# Fitting a nanobody to 4-carboxymuconolactone decarboxylase

Let's begin with an arginine. It sits on a helix near the start of our target, 4-carboxymuconolactone decarboxylase from Pseudomonadota, a positive charge in a site rich in aspartates and glutamates. Our binder is a nanobody, numbered sequentially along its chain, as is the target. Every structure and binding effect I describe is predicted by computation, and none has been measured.

Here is the target: MTDTSTDRRAAAMALLERLETGASERVDANLTDFDEDATEVILGFAFSDVVSRPGIDLKTREMLTVAMLASMGTASGQLDFHMRAALNTGVSRQEIVEIVYQVAVYAGVPAAMNAMSSAKKAFAERDG

And here is the starting binder: EVQLVESGGGLVQPGGSLTLSCAASGFKGPISYMAWYRQAPGKKRELVAGVTYNREAFYMDSVKGRFTISRDNAKNSVYLQMNSLRAEDTAVYYCAALSDGKRGRFKMYWGQGTLVTVSS

Structure prediction before any mutation:
Amino acid sequence: MTDTSTDRRAAAMALLERLETGASERVDANLTDFDEDATEVILGFAFSDVVSRPGIDLKTREMLTVAMLASMGTASGQLDFHMRAALNTGVSRQEIVEIVYQVAVYAGVPAAMNAMSSAKKAFAERDG
Amino acid sequence: EVQLVESGGGLVQPGGSLTLSCAASGFKGPISYMAWYRQAPGKKRELVAGVTYNREAFYMDSVKGRFTISRDNAKNSVYLQMNSLRAEDTAVYYCAALSDGKRGRFKMYWGQGTLVTVSS
């Protein structure tokens, strides 16, 4: 596929810029340094095939992503990124606080406390 | 050499309108994504609006309904129509373009910026 209008990799990069300024260049470089096809294989599926679907808006998708990553507890770097991305798409700090509390109810207090650490980093970075 | 040249900035009263333009040159292929960012003194650069090659547009919440982004793919140009301007819209506005990754990695290119001042 060489047409940028339908290129899954290009569509994923545009979506990354909505999540965080400069993320497209950084993430693409990191993935293609591992393997030249990695961006299309991984983010083509994640962003171009799934997250770009119109049935749920991007803000809501970021709230869900934060909740799921926090509940998993195994991907702290991904949670750090998506805490920032959630704020960038319009999720409020209070909404993130409520999500973390809901994680405590359904995934446990330890997972929620780890998520608080990621949330606090994102809040501090935004305060600048 | 890749160049992005912004124009259209200036001084305007609250409630007024401005149109920003950005012409891109030196790209060897399609520009996958074009966008306007802004940076007020003492603040981080923030995305204002973006548009894909297929003309799918996105806006940050604070400008939604007031600003309209568009692009002319034949001219490699992007435009930002800014209506109902407020004092908090005062910033340097930067044009950005994301290269086509067919030649390796995607890269974001930036213009020099154009100042928009909204003041009584």
């Amino acid at each position: 596929m060489t047409d940028t209008s339908t290129d899954r990799r290009a569509a994923a990069m545009a979506l990354l810029e909505r999540l965080e300024t400069g993320a497209s260049e950084r993430v693409d470089a990191n993935l293609t340094d591992f393997d030249e096809d990695a961006t299309e294989v991984i983010l083509g599926f994640a962003f171009s095939d799934v997250v770009s679907r119109p049935g749920i808006d991007l803000k809501t998708r970021e709230m869900l992503t934060v909740a799921m990553l926090a509940s998993m507890g195994t991907a702290s770097g991904q949670l750090d990124f998506h805490m920032r991305a959630a704020l960038n798409t319009g999720v409020s700090r209070q909404e993130i606080v409520e999500i973390v509390y809901q994680v405590a109810v359904y995934a446990g207090v330890p997972a929620a406390m780890n998520a608080m650490s990621s949330a606090k980093k994102a809040f501090a970075e935004r305060d600048g | 050499e890749v160049q992005l040249v912004e124009s259209g900035g200036g001084l305007v009263q609250p409630g007024g309108s401005l149109t920003l333009s950005c012409a891109a040159s030196g790209f060897k292929g399609p520009i996958s994504y074009m966008a306007w960012y802004r940076q007020a003194p003492g603040k981080k650069r923030e995305l204002v609006a973006g548009v894909t090659y297929n003309r799918e547009a996105f806006y940050m919440d604070s400008v939604k309904g007031r600003f309209t982004i568009s692009r002319d793919n034949a001219k490699n140009s992007v435009y930002l129509q800014m209506n109902s301007l407020r004092a908090e819209d005062t910033a340097v506005y930067y044009c950005a373009a994301l290269s086509d990754g067919k030649r390796g990695r995607f890269k974001m290119y930036w213009g020099q910026g154009t100042l928009v001042t909204v003041s009584s």

That arginine is the target's Arg9. The binder's CDR3 loop meets it with backbone hydrogen bonds and the ring of Phe106, while CDR1, CDR2 and the framework reach further along the target, around Ala14, Glu17, Arg18 and Thr21. We compare each design with the best so far, the incumbent.

## 1. p.Lys107Arg

Where p.Lys107Arg is made, in CDR3, this binder's predicted affinity is preserved. Lysine only grazes the target's Glu25, whereas arginine forms a salt bridge with it. Perhaps the cost of shedding water cancels the attraction. We keep the starting design.

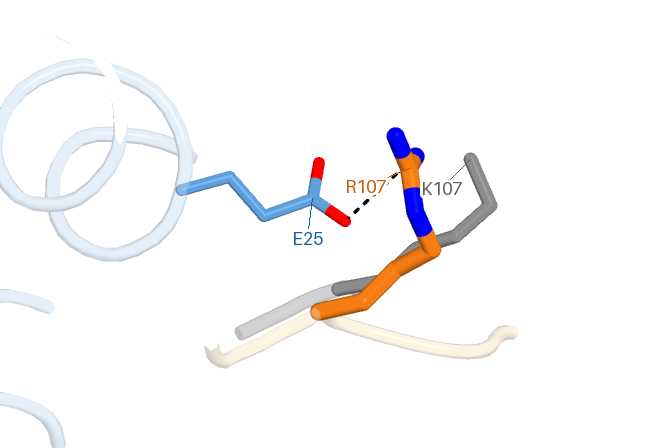
Here is p.Lys107Arg beside the target's Glu25, with the old side chain gray, the new one orange and the target blue. Each close-up shows one of several predicted models, with close polar atoms joined by dashes; the text goes by what most predictions agree on, which may be fewer bonds.

## 2. p.Asn54Ser and p.Leu98Gln

Seemingly, the variant with p.Asn54Ser and p.Leu98Gln has lower predicted affinity than the incumbent. Asn54, in CDR2, has no lasting partner, but Leu98, in CDR3, rests against the target's Met13 and Ser24. A polar amide may suit that methionine poorly, though the variant cannot be placed reliably and we cannot separate the substitutions. Neither is kept.

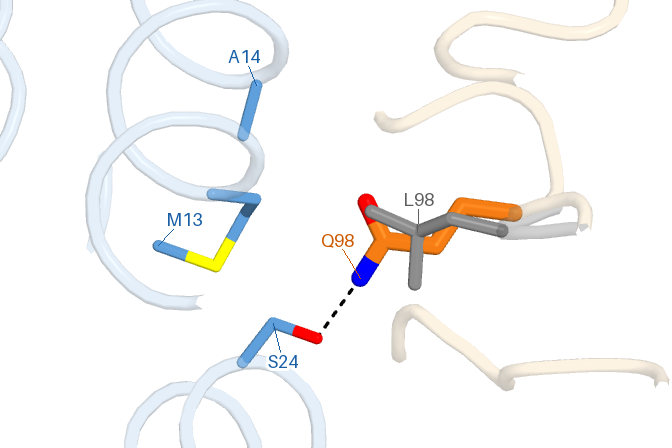
We see p.Leu98Gln with the target's Met13, Ala14 and Ser24.

## 3. p.Tyr33Lys

Our calculations indicate that p.Tyr33Lys strongly disfavors complex formation. This CDR1 tyrosine lies against the target's Ala14 and Glu17. You might expect lysine to pair with the glutamate, yet no dependable arrangement emerges. I infer that the broad ring matters more than a complementary charge. Tyrosine stays.

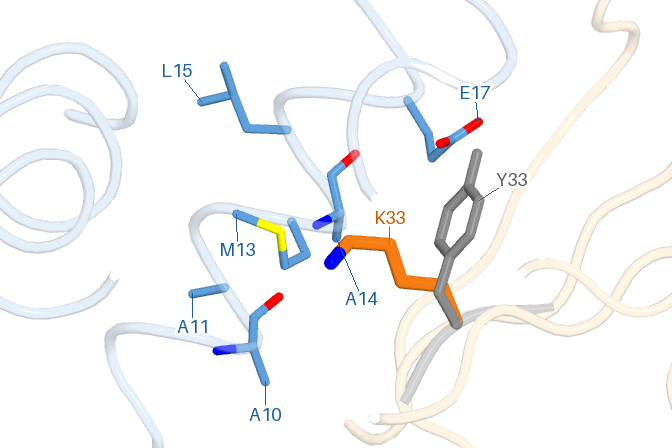
The p.Tyr33Lys variant is laid onto the earlier pose, near the target's Met13, Ala14 and Glu17.

## 4. p.Phe106Asn

By our predictions, p.Phe106Asn likely disfavors complex formation, and heavily. Phe106, in CDR3, nestles among the target's Arg9, Ala10, Met13 and Asp28, and its backbone hydrogen-bonds to Asp28. Small, polar asparagine probably cannot fill that space, although the variant's placement is uncertain. We keep phenylalanine.

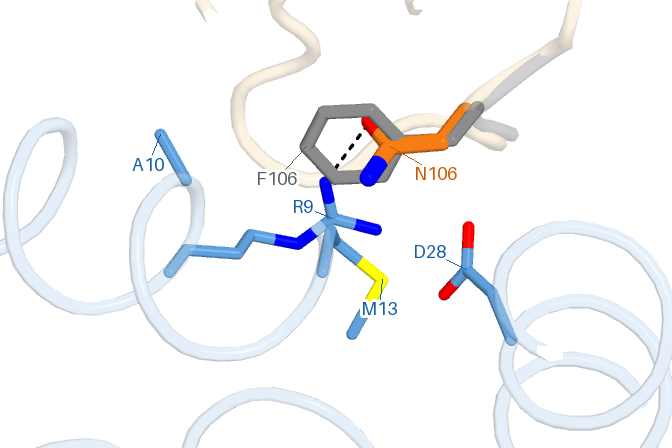
Around p.Phe106Asn are the target's Arg9, Ala10, Met13 and Asp28.

## 5. p.Ser32Met

Where p.Ser32Met is made, in CDR1, computed affinity holds about level. Serine just brushes the target's Ala10, and the longer, nonpolar methionine settles against it. That extra contact apparently earns little, so serine remains.

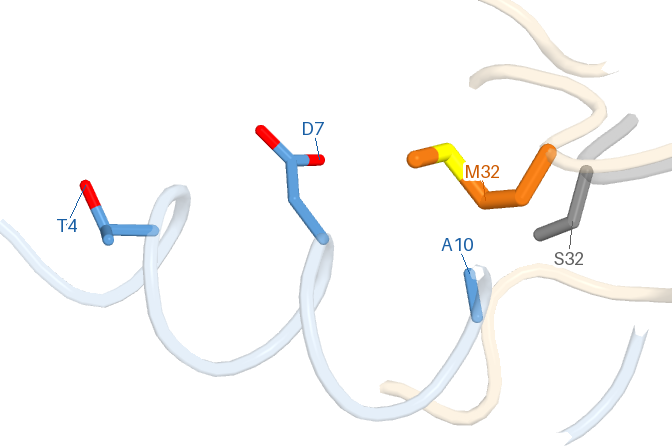
This view shows p.Ser32Met with the target's Thr4, Asp7 and Ala10.

## 6. p.Asn54Phe and p.Arg105Gly

With p.Asn54Phe and p.Arg105Gly, modelled affinity seems far lower than the incumbent's. Asn54 has no regular contact to lose, but Arg105, in CDR3, leans on the target's Ala29 and forms a salt bridge with Asp33. Glycine removes that side chain and may loosen the loop. With paired substitutions and no trustworthy structure, that explanation is tentative. Both are dropped.

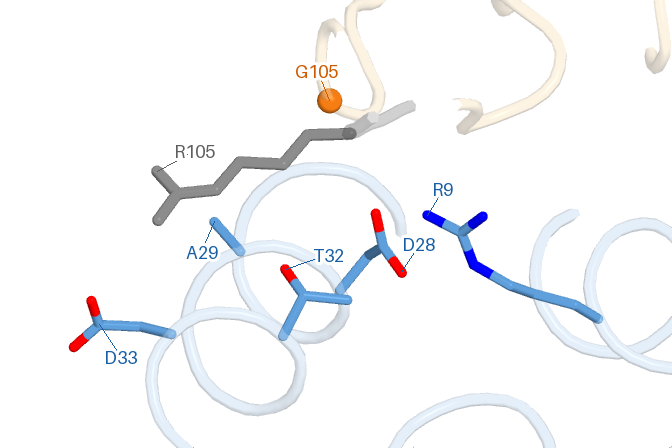
Here p.Arg105Gly is overlaid on the earlier pose, near the target's Ala29, Thr32 and Asp33.

## 7. p.Lys102Pro

Our calculations indicate that p.Lys102Pro disfavors complex formation. This CDR3 lysine only skims the target's Asp3 and Arg9, and the variant has no clear placement, so contacts explain little. Proline may restrict a backbone shape the loop needs. The incumbent stands.

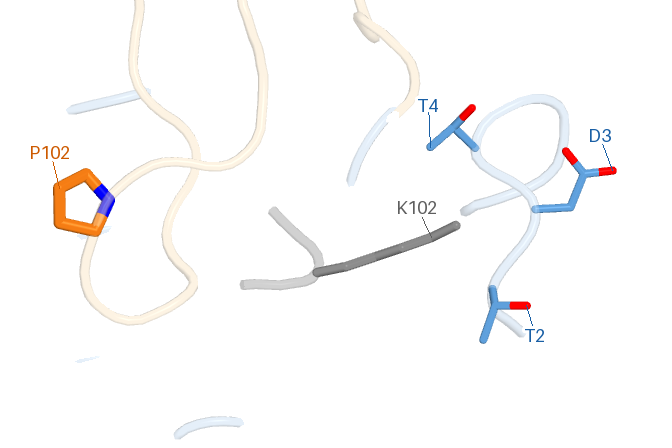
The p.Lys102Pro variant is superimposed on the earlier pose, beside the target's Thr2, Asp3 and Thr4.

## 8. p.Leu98Gln and p.Arg105Ser

Combining p.Leu98Gln with p.Arg105Ser likely disfavors complex formation, by a large computed margin. We remove both the leucine against the target's Met13 and the arginine paired with its Asp33, and no convincing complex results. Each position has now featured in another losing pair, which suggests they matter without isolating either. We keep neither substitution.

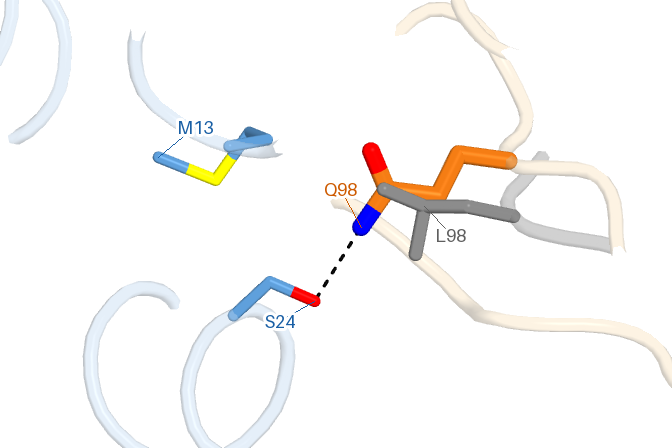
Here p.Leu98Gln appears with the target's Met13 and Ser24.

## 9. p.Thr52Leu

Where p.Thr52Leu is made, in CDR2, predicted affinity climbs. Threonine lightly touches the target's Ala14, and leucine reaches both Ala14 and Thr6, still lightly. Meanwhile, the binder's Leu98 loses its packing with the target's Ser24. These contacts hardly explain the gain, though a more hydrophobic side chain may suit this alanine-rich helix face. This design becomes the incumbent.

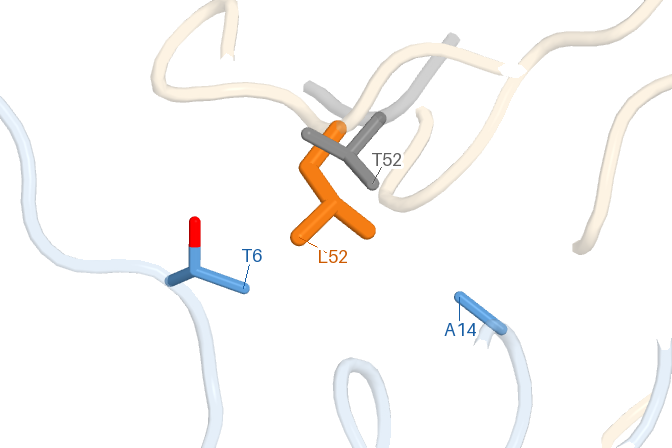
We see p.Thr52Leu with the target's Thr6 and Ala14.

## 10. p.Asp100Glu and p.Met108Leu

Seemingly, the variant with p.Asp100Glu and p.Met108Leu, both in CDR3, has about the same predicted affinity as the new incumbent. Asp100 sits near a like charge, the target's Asp7, while glutamate instead brushes Arg9. Leu108 retains methionine's packing and backbone hydrogen bond with the target's Glu25 but gives up Glu17. The binder's Gly101 also loses its backbone hydrogen bond to Arg9. Gains and losses may cancel, and neither substitution is kept.

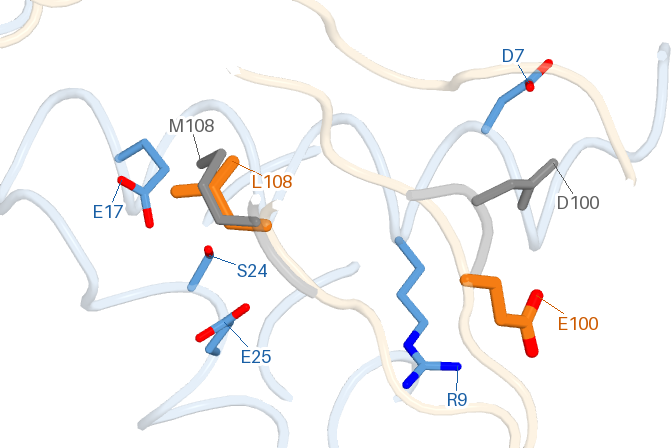
Both p.Met108Leu and p.Asp100Glu appear with the target's Asp7, Arg9, Glu17 and Glu25.

## 11. p.Met108Leu

Our calculations indicate that p.Met108Leu alone is roughly neutral toward complex formation. Methionine's hold on the target's Glu17 and Glu25 gives way to glancing contacts with those residues and Ser24. The binder's Gly101 again loses its bond, while its Arg105 gains contact with the target's Thr32. Position 108 seems tolerant of this hydrophobic exchange, but methionine stays.

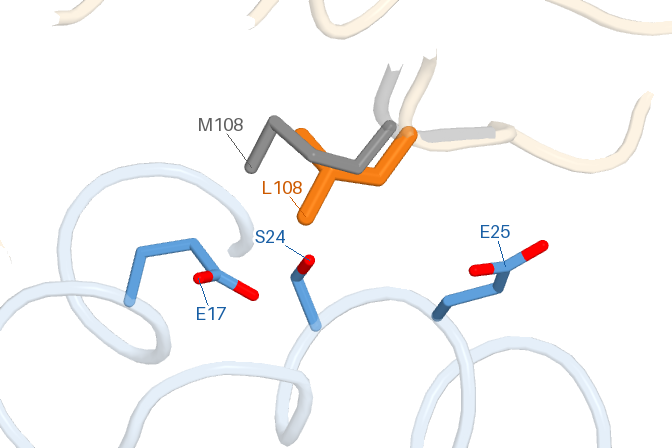
Around p.Met108Leu are the target's Glu17, Ser24 and Glu25.

## 12. p.Asp100Glu

On its own, p.Asp100Glu likely leaves modelled complex formation unaffected. The longer acid again leaves the target's Asp7 and grazes Arg9, and the binder's Gly101 loses its bond to Arg9. Reduced repulsion may simply offset that loss. The incumbent is unchanged.

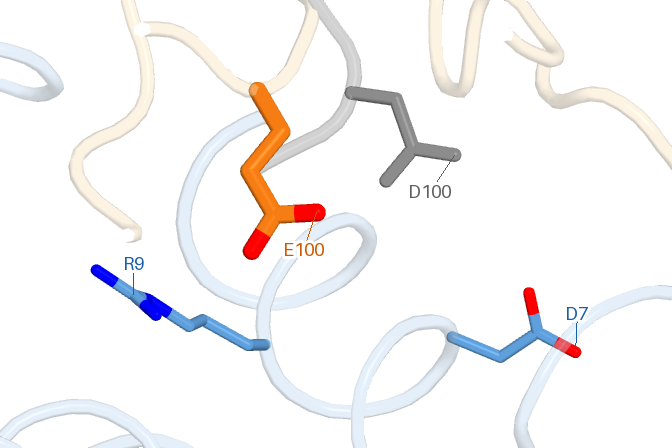
This view shows p.Asp100Glu with the target's Asp7 and Arg9.

## 13. p.Ser99Thr and p.Met108Leu

Where p.Ser99Thr and p.Met108Leu are made together, expected affinity is preserved. Neither serine nor threonine at CDR3 position 99 engages the target consistently. Leu108 keeps the packing and backbone bond with the target's Glu25, without methionine's Glu17 contact. Both conservative changes appear tolerated, and neither goes forward.

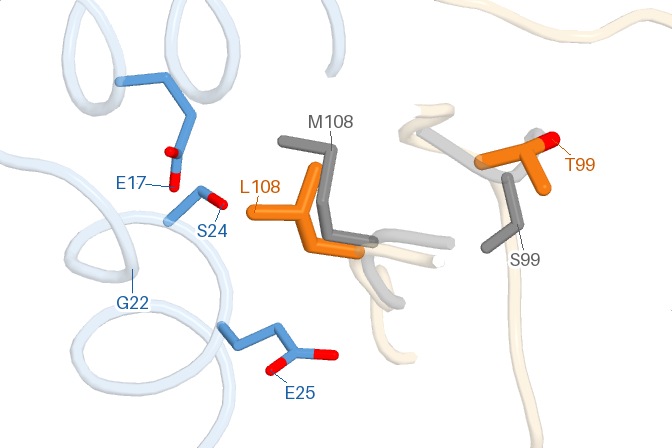
Here are p.Met108Leu and p.Ser99Thr with the target's Glu17, Gly22, Ser24 and Glu25.

## 14. p.Asp100Glu and p.Gly104Arg

With p.Asp100Glu and p.Gly104Arg, predicted affinity appears far higher than the incumbent's. Gly104, in CDR3, offers only a backbone hydrogen bond to the target's Arg9. Arginine keeps that bond, lies along the target's Arg9 and Glu36, hydrogen-bonds to Ser5, and forms salt bridges with Asp37 and Glu40. It does bring positive charge close to Arg9, but Glu100, leaving Asp7, now pairs with Arg9 and may soften the repulsion.

Elsewhere, the binder's Leu52 gains contact with the target's Ala10, and its Arg105 bonds to the backbone of Ala29. Its Tyr33 lets go of Glu17, and its Gly101 of Arg9. Since p.Asp100Glu alone is neutral, adding arginine appears decisive, although it may need the glutamate's help. Both substitutions enter the incumbent.

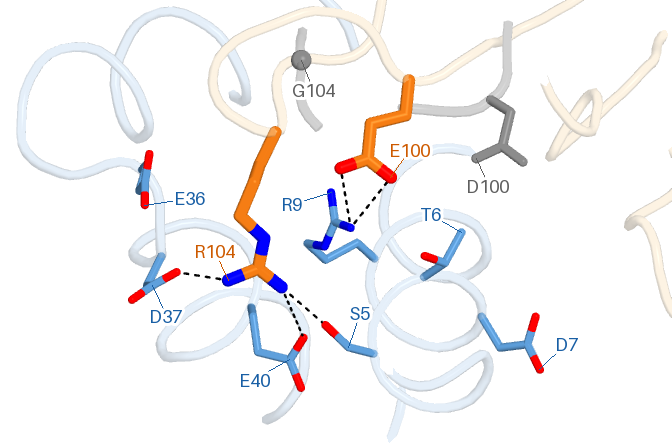
We see p.Gly104Arg and p.Asp100Glu with the target's Ser5, Asp7, Arg9, Glu36, Asp37 and Glu40.

## 15. p.Phe106Leu

Our calculations indicate that p.Phe106Leu disfavors complex formation. Leucine still meets the target's Arg9, Ala10 and Met13 and keeps the backbone bond to Asp28, but no longer packs against that aspartate. The binder's Leu98 gains contact with Ala10, while its Arg45, Leu47 and Leu52 lose contacts with the target's Thr21, Glu17 and Ala10, respectively. Recalling asparagine here, I infer that the full ring helps seat the whole binder. Phenylalanine stays.

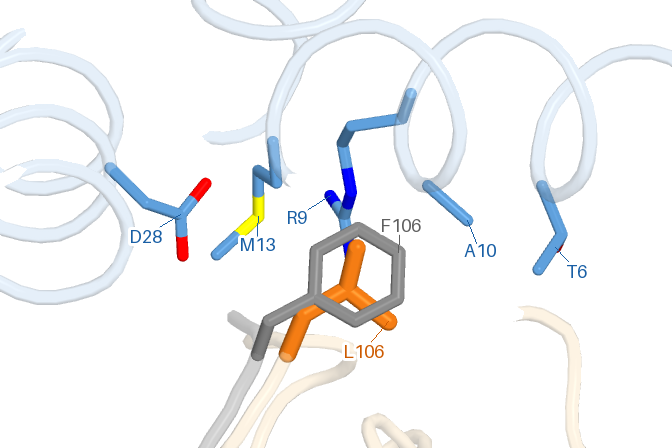
Around p.Phe106Leu are the target's Arg9, Ala10, Met13 and Asp28.

## 16. p.Leu52Tyr

In the model, p.Leu52Tyr likely disfavors complex formation severely. Leucine now sits against the target's Ala10 and Ala11, whereas tyrosine rests on Ala14. The binder's Arg45, Leu47 and Arg104 lose contacts with the target's Thr21, Glu17 and Ser5, respectively. The ring may be too bulky, nudging the binder out of position. We keep leucine.

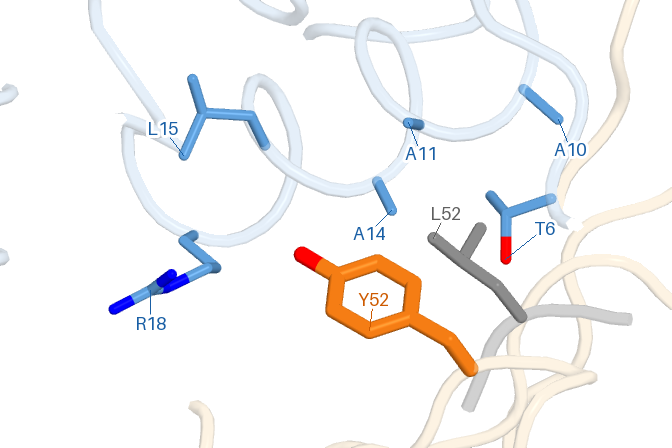
This view shows p.Leu52Tyr with the target's Ala10, Ala11 and Ala14.

## 17. p.Tyr33Arg and p.Glu100Asp

Where p.Tyr33Arg and p.Glu100Asp are made, predicted affinity falls sharply. The ring against the target's Ala14 disappears, and the acid paired with its Arg9 shortens. The new contacts cannot be assigned reliably. The earlier lysine result makes me suspect position 33, but either substitution could contribute, and both are discarded.

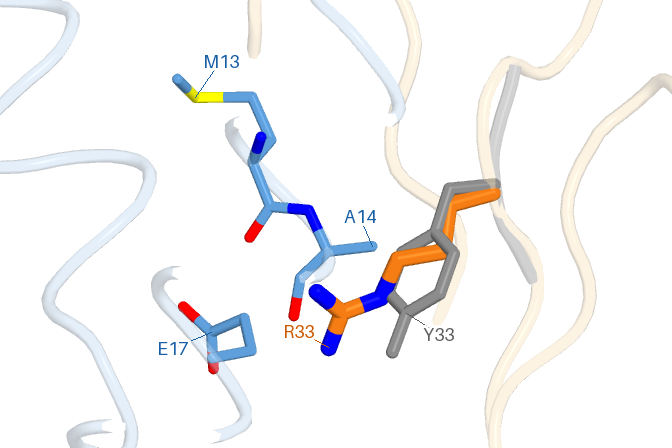
Here p.Tyr33Arg is laid onto the earlier pose, near the target's Met13, Ala14 and Glu17.

## What this target wants

The best overall is design 14, carrying p.Thr52Leu, p.Asp100Glu and p.Gly104Arg. It is predicted to bind far better than the start, with a confidently modelled interface.

Here is its sequence: EVQLVESGGGLVQPGGSLTLSCAASGFKGPISYMAWYRQAPGKKRELVAGVLYNREAFYMDSVKGRFTISRDNAKNSVYLQMNSLRAEDTAVYYCAALSEGKRRRFKMYWGQGTLVTVSS

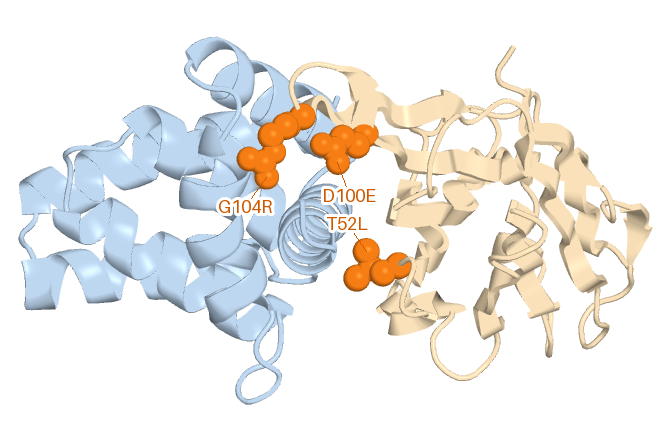
The whole final complex shows the target in pale blue and the binder in pale orange, with side chains that differ from the start as orange spheres.

So what should you take away? The predictions favor a CDR3 that matches the target's charges: Arg104 reaching Asp37 and Glu40, accompanied by Glu100 facing Arg9. The binder's Arg103 and Arg105 both pair with Asp33, though neither is tested alone. An extra salt bridge is no guarantee, as position 107 shows.

Along the target's nonpolar helix face, the predictions favor side chains of well-matched size: phenylalanine at binder position 106, tyrosine at 33, leucine at 52 and, less certainly, leucine at 98. The binder's Tyr37, Arg45, Leu47 and Phe58 complete the modelled interface around the target's Glu17, Arg18 and Thr21, and position 108 accepts methionine or leucine.

Finally, the predictions argue against a positive charge at 33, a smaller side chain at 106, a bulky ring at 52 or proline at 102, and they suggest caution about removing Arg105.